User: What is the target, and where does the binder sit?

Reply: It is SecB, a protein-export chaperone from Rhodospirillum rubrum. The site spans two helical stretches and a neighbouring strand and loop. All structures and changes in binding described here are predictions, not measurements.

User: The target sequence is: MSDETATPGADQAPLIINGQYIKDLSFEVPNAPRIFAELDGQPEVPINVDVTATPVGERFFEVSLKFRIEGRIKGKVAFIAELDYCAVATVNLPDEHIHPVLLIEVPRLMFPFARNILADLTRDGGFLPLMIQPLDFAAMYRNRVQAAQSQAAAENAAAN

The starting minibinder, with 64 residues, is: RPVFFKSEERAKRAKRRVEAALAEARAKEPKSPREREEKEEYIAIKEASILLVQAEIDELKRRQ

This is the structural model for those sequences.
Amino acid sequence: MSDETATPGADQAPLIINGQYIKDLSFEVPNAPRIFAELDGQPEVPINVDVTATPVGERFFEVSLKFRIEGRIKGKVAFIAELDYCAVATVNLPDEHIHPVLLIEVPRLMFPFARNILADLTRDGGFLPLMIQPLDFAAMYRNRVQAAQSQAAAENAAAN
Amino acid sequence: RPVFFKSEERAKRAKRRVEAALAEARAKEPKSPREREEKEEYIAIKEASILLVQAEIDELKRRQ
Repeated sequence: MSDETATPGADQAPLIINGQYIKDLSFEVPNAPRIFAELDGQPEVPINVDVTATPVGERFFEVSLKFRIEGRIKGKVAFIAELDYCAVATVNLPDEHIHPVLLIEVPRLMFPFARNILADLTRDGGFLPLMIQPLDFAAMYRNRVQAAQSQAAAENAAAN
Repeated sequence: RPVFFKSEERAKRAKRRVEAALAEARAKEPKSPREREEKEEYIAIKEASILLVQAEIDELKRRQ
């Protein structure tokens, strides 16, 4: 429920997901078909995930949930998957909420769809479906502080 | 590096509001281990927000 003194006609939700879409998707099995003879091995699946957001209008933001996944079996590359899954969100909340909404809440809403895309992709690639474990977007949010501080230090060094 | 606030003034206002929310949360005594965990996470998110908003304030100053 809105916590402002809303009038009858104040029909804007605090957060609206206007749309979701695949912005970029790639999948390769560089060692096919021979890798399929090795599926009795224990897979290793390092996953890199990143969340970014970009203003695209007055209260409109594109949130990007990016994955890079490299599956390995017996030391060999089984597959490489890359997904840039995006949503456009309208944020009708006070300014102090904008960062955590875009970088924690919206990715939480996007994640199940991205997870399913990657599961379907790996299954269609001839492997067991990859079921990514839940991600801690709040922890990722807190880690952004370190990234912002490193960028400021790099810019100061370049200026000297 | 995207900037989400339209002006330095708006960013500073947002920072003050997060700081006030943080002070209020710190003053509240948790009544259970679960409430303590929720408080700690809330505080950590607010602390991160303050730093990110400050980084945006610095960026807005630089762009002037």

Could K6->E + R10->E + A14->N loosen its predicted grip?

Reply: Yes, the modelled grip loosens greatly. The binder's loop residue K6 and first-helix R10 form salt bridges with target E58 and D95, while A14 rests against target D95 and E96. The variant has no reliable pose, but placing acids opposite acids probably causes repulsion.

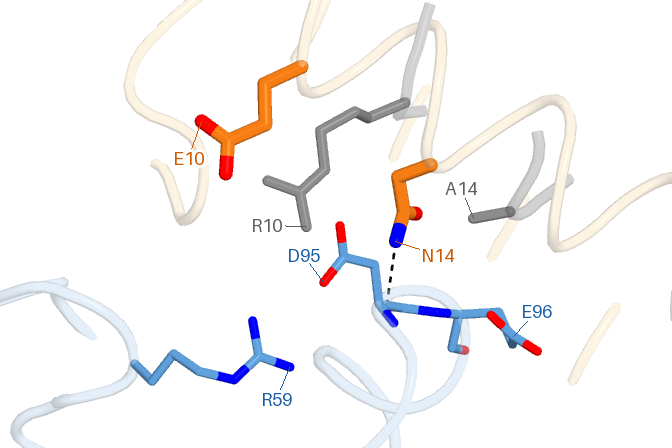
A14->N and R10->E near target R59, D95 and E96, with old side chains gray, new ones orange and target residues blue. Only one of the repeated predictions is pictured each time, with dashes for its possible hydrogen bonds; the text counts only contacts that most of the models share.

User: Does P2->I + A14->E + I45->M improve predicted binding?

Reply: No, it is computed to be much worse, with an uncertain pose. Glutamate at binder position 14 would face the target's acidic D95 and E96. Methionine may also disturb how I45, in the second helix, fits against target I104 and Y141.

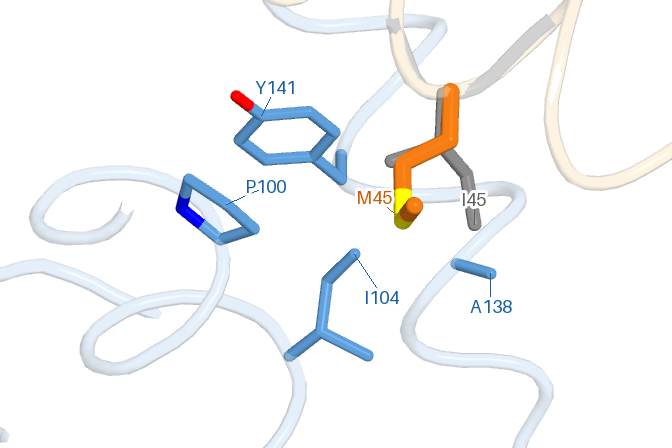
I45->M, laid onto the earlier pose, near target I104 and Y141.

User: Is V18->Y + E41->D predicted to bind more tightly or more loosely than the running best?

Reply: Far more loosely, in the model. Tyrosine keeps valine's contact with target E96 and adds a hydrogen bond to its backbone, while the shorter D41 loses faint contacts with target R108 and A138. These changes don't explain so large a drop.

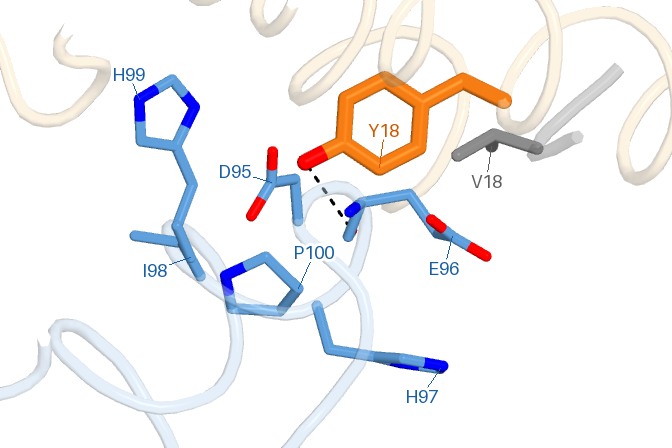
V18->Y near target D95, E96 and H99.

User: I need something predicted to be at least as good as the running best. Does V3->L + F5->K + R10->T clear that bar?

Reply: No, the prediction falls far short, without a dependable pose. The binder's F5 lays its ring against target D95, I98 and H99. Lysine cannot supply that flat surface, and threonine cannot replace R10's salt bridge, so either could be responsible.

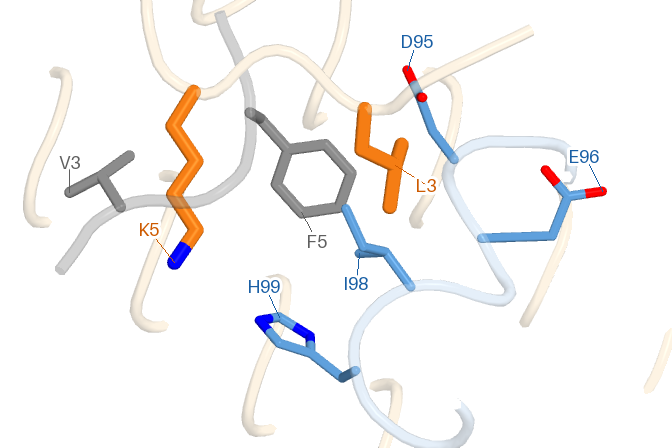
V3->L and F5->K, laid onto the earlier pose, with target D95, I98 and H99.

User: Could R10->H + V53->S cost some modelled grip?

Reply: Yes, a great deal is predicted to go. Histidine, shorter and mostly uncharged, only grazes target D95, and the binder's F4, F5 and A14 each lose a contact. Position 53 brushes target H99 either way, making the broken salt bridge the likelier cause.

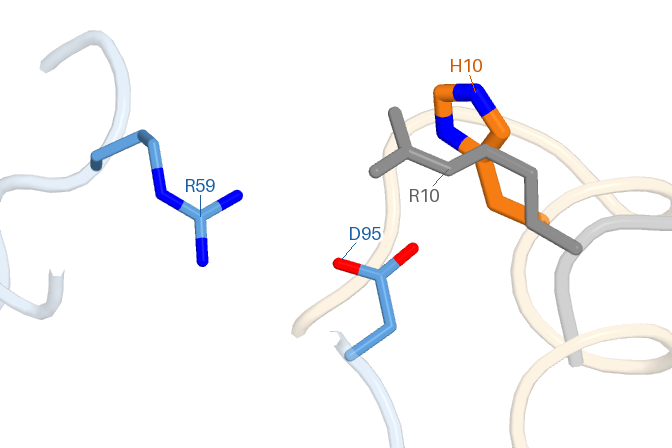
R10->H near target R59 and D95.

User: Does V3->L + E41->K + A44->Q help computed binding?

Reply: Yes, predicted binding improves, and this becomes the running best. In the second helix, Q44 hydrogen-bonds and packs with target R142, which alanine hardly reached. K41 also lies against R142 despite their like charges, while L3 still only skims target P55. Closer packing around that arginine plausibly helps, though no replacement is tested alone.

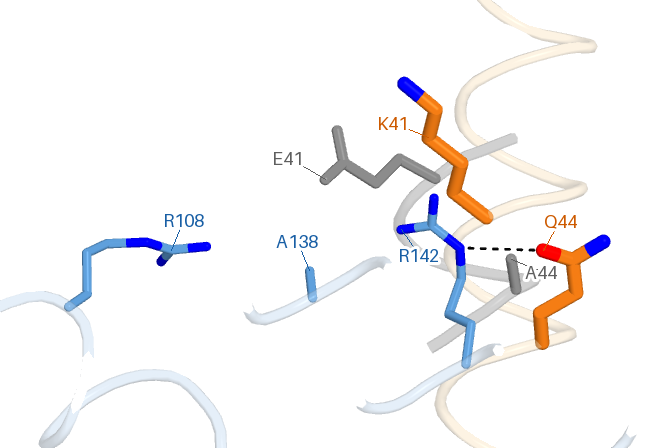
E41->K and A44->Q near target R108, A138 and R142.

User: Is A25->V + I43->E expected to bind more tightly or more loosely?

Reply: More tightly, by prediction, so both are carried forward. Neither helical position steadily touches the target, before or after, and binder E56 loses its hydrogen bond to target H99. The contacts don't account for the gain.

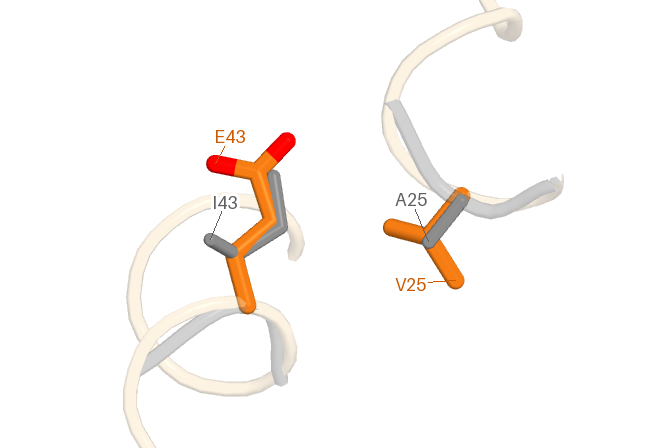
A25->V and I43->E, with no target residue close enough to draw.

User: Does P2->I + R10->E + L52->F at least match the running best in predicted binding?

Reply: No, it is modelled as far weaker, in a different pose. The binder loses P2's packing on target T54 and P55, and R10's salt bridges to target E58 and D95. Phenylalanine at 52 keeps target H99 but trades Y141 and R144 for E96 and P100. Charge reversal and added bulk may both displace the binder.

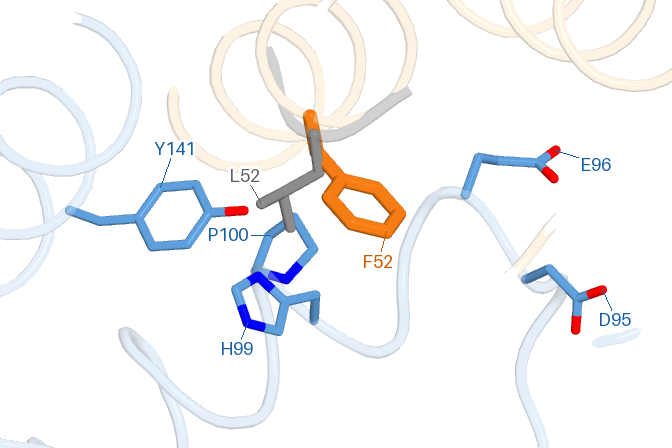
L52->F, with the old binder laid onto the new pose, near target E96, H99, P100 and Y141.

User: Could A14->P + L52->M weaken the predicted hold?

Reply: Yes, the computed hold weakens. Methionine keeps target H99 and Y141, exchanging R144 for L103. Proline still touches target D95 and E96, but binder R10 loses its bridge to D95, perhaps because proline distorts their shared helix.

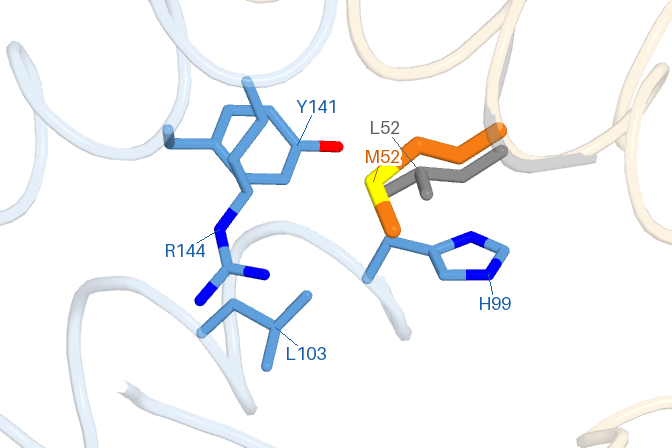
L52->M near target H99, L103, Y141 and R144.

User: Does R17->K + L60->F improve modelled binding?

Reply: Yes, it is predicted to bind better and becomes the running best. Lysine still lies against target E96 but lacks arginine's salt bridge, and position 60 makes no lasting target contact. The binder's opening loop adjusts, with P2 gaining target V56 and F5 gaining I98, while other contacts go. No clear cause emerges.

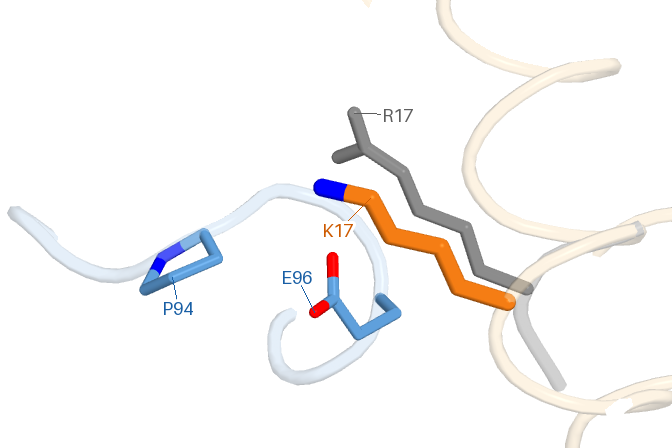
R17->K near target P94 and E96.

User: Is F5->Y + A48->E + L51->F predicted to bind more tightly or more loosely?

Reply: Much more loosely, the model suggests, and it finds no convincing pose. Glutamate puts a charge where the small A48 meets target Y141. The other replacements enlarge F5, beside target I98, and L51, beside target R144 and A148, so crowding is also possible.

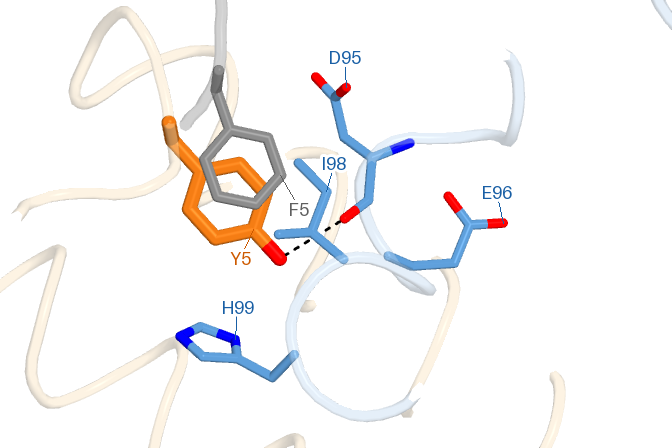
F5->Y near target D95, I98 and H99.

User: Does Q44->V + I45->V + L51->E hold up against the running best in the predictions?

Reply: No, it is expected to bind far worse. V44 cannot hydrogen-bond to target R142, V45 leaves target Y141 and R142 for I104, and E51 moves from target R144 and A148 to V145 and Q149. Binder K41 also leaves R142. The second helix seems to lose its seat.

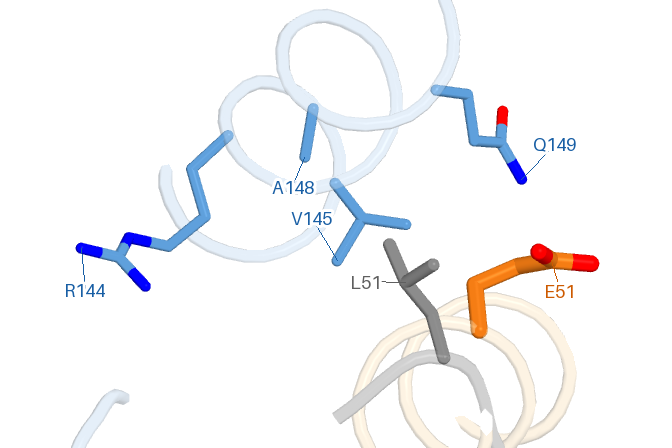
L51->E near target R144, V145, A148 and Q149.

User: Could K6->H + A14->P + K41->A cost predicted grip?

Reply: Yes, the modelled loss is large. Histidine makes a hydrogen bond to target E58 in place of a salt bridge, and A41 gives up most contact with target R142. Proline retains its target neighbours but may strain the helix. Removing the like-charge pairing at R142 doesn't rescue this combination.

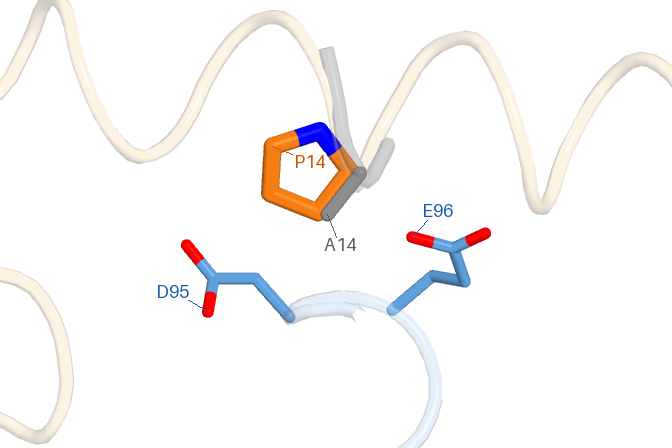
A14->P beside target D95 and E96.

User: Does A14->V + E47->V strengthen computed binding?

Reply: No, predicted binding gets worse. V47 gains packing on target V145, and V14 keeps target D95 and E96. However, binder K17 loses E96, and P2 and F5 each lose a contact. Branched valine may fit this close approach less well than alanine.

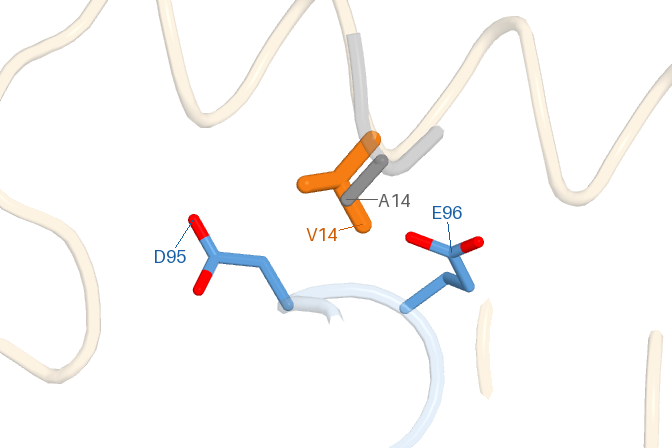
A14->V beside target D95 and E96.

User: Is L3->R + F5->L + R10->F expected to bind more tightly or more loosely?

Reply: Far more loosely, in the prediction, with no trustworthy pose. L3 hardly touches the target, so the likelier problems are losing F5's aromatic ring and R10's positive charge, both beside target D95.

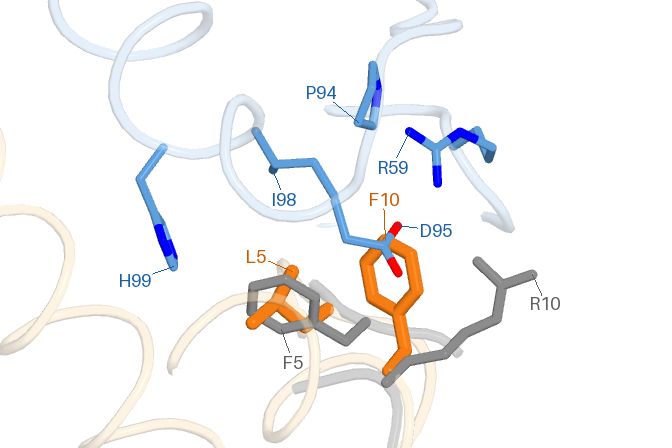
F5->L and R10->F, laid onto the earlier pose, near target D95, I98 and H99.

User: Does L3->W + R10->H meet the bar set by the running best's predicted binding?

Reply: No, it is computed to fall far below, and its placement is uncertain. Histidine again probably fails to replace arginine's bridge to target D95, though bulky tryptophan near target P55 could contribute.

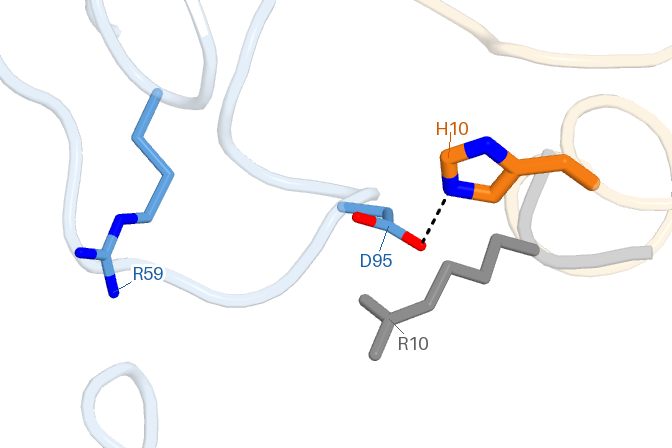
R10->H beside target R59 and D95.

User: Could F4->A + F5->M loosen the modelled grip?

Reply: Yes, the predicted grip loosens sharply, leaving no settled pose. The binder's F4 nestles among target A53, P55, F61, H99 and L102. Alanine would leave that largely hydrophobic pocket empty, while methionine removes the adjacent ring.

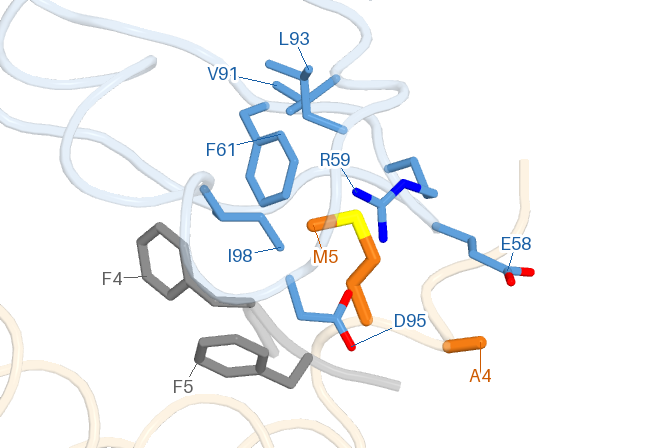
F4->A and F5->M, laid onto the earlier pose, near target F61, D95 and I98.

User: Does F5->H + L52->A improve predicted binding?

Reply: No, modelled binding is much worse, and the pose shifts. The more polar histidine keeps target D95 but loses I98 and H99, while alanine keeps target H99 but loses Y141. Reduced hydrophobic packing at both places is a likely explanation.

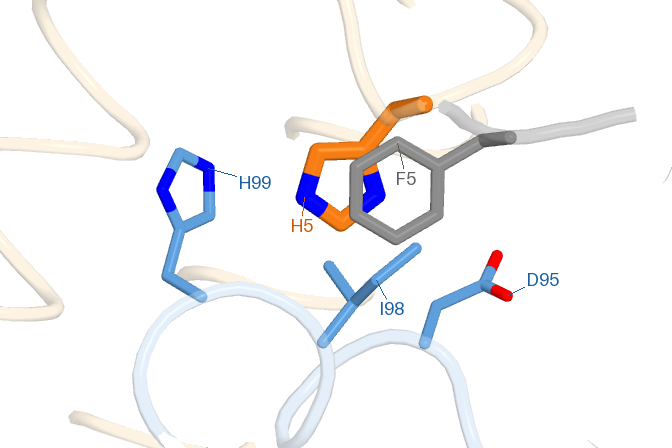
F5->H near target D95, I98 and H99.

User: Which design is best overall?

Reply: The one from the R17->K + L60->F step, which also carries V3->L, A25->V, E41->K, I43->E and A44->Q. It is predicted to bind far better than the start, with a confidently modelled interface.

Its sequence is: RPLFFKSEERAKRAKRKVEAALAEVRAKEPKSPREREEKEKYEQIKEASILLVQAEIDEFKRRQ

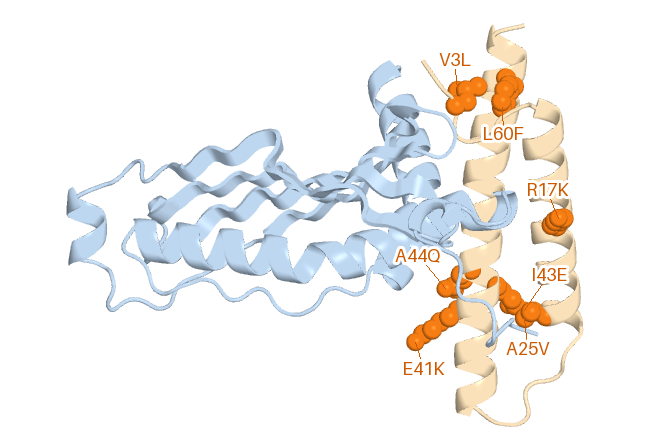
The final complex, with the target pale blue, the binder pale orange and side chains that differ from the start as orange spheres.

User: What does this target want from a binder?

Reply: The predictions favor phenylalanines at binder positions 4 and 5, filling the pocket by target F61 and L102 and covering I98 and H99. They favor positive K6 and R10 opposite target E58 and D95, and a small alanine at 14.

On the second helix, they favor hydrophobic I45, A48 and L52 around target Y141, with S49 hydrogen-bonding to it, and L51 against target A148. Long polar side chains at 41 and 44 appear to suit target R142.

Because replacements always come in groups, individual preferences remain inferences. The predictions argue against acids facing the target's acidic patch, proline or added bulk at binder position 14, and giving up the phenylalanines, R10 or L52.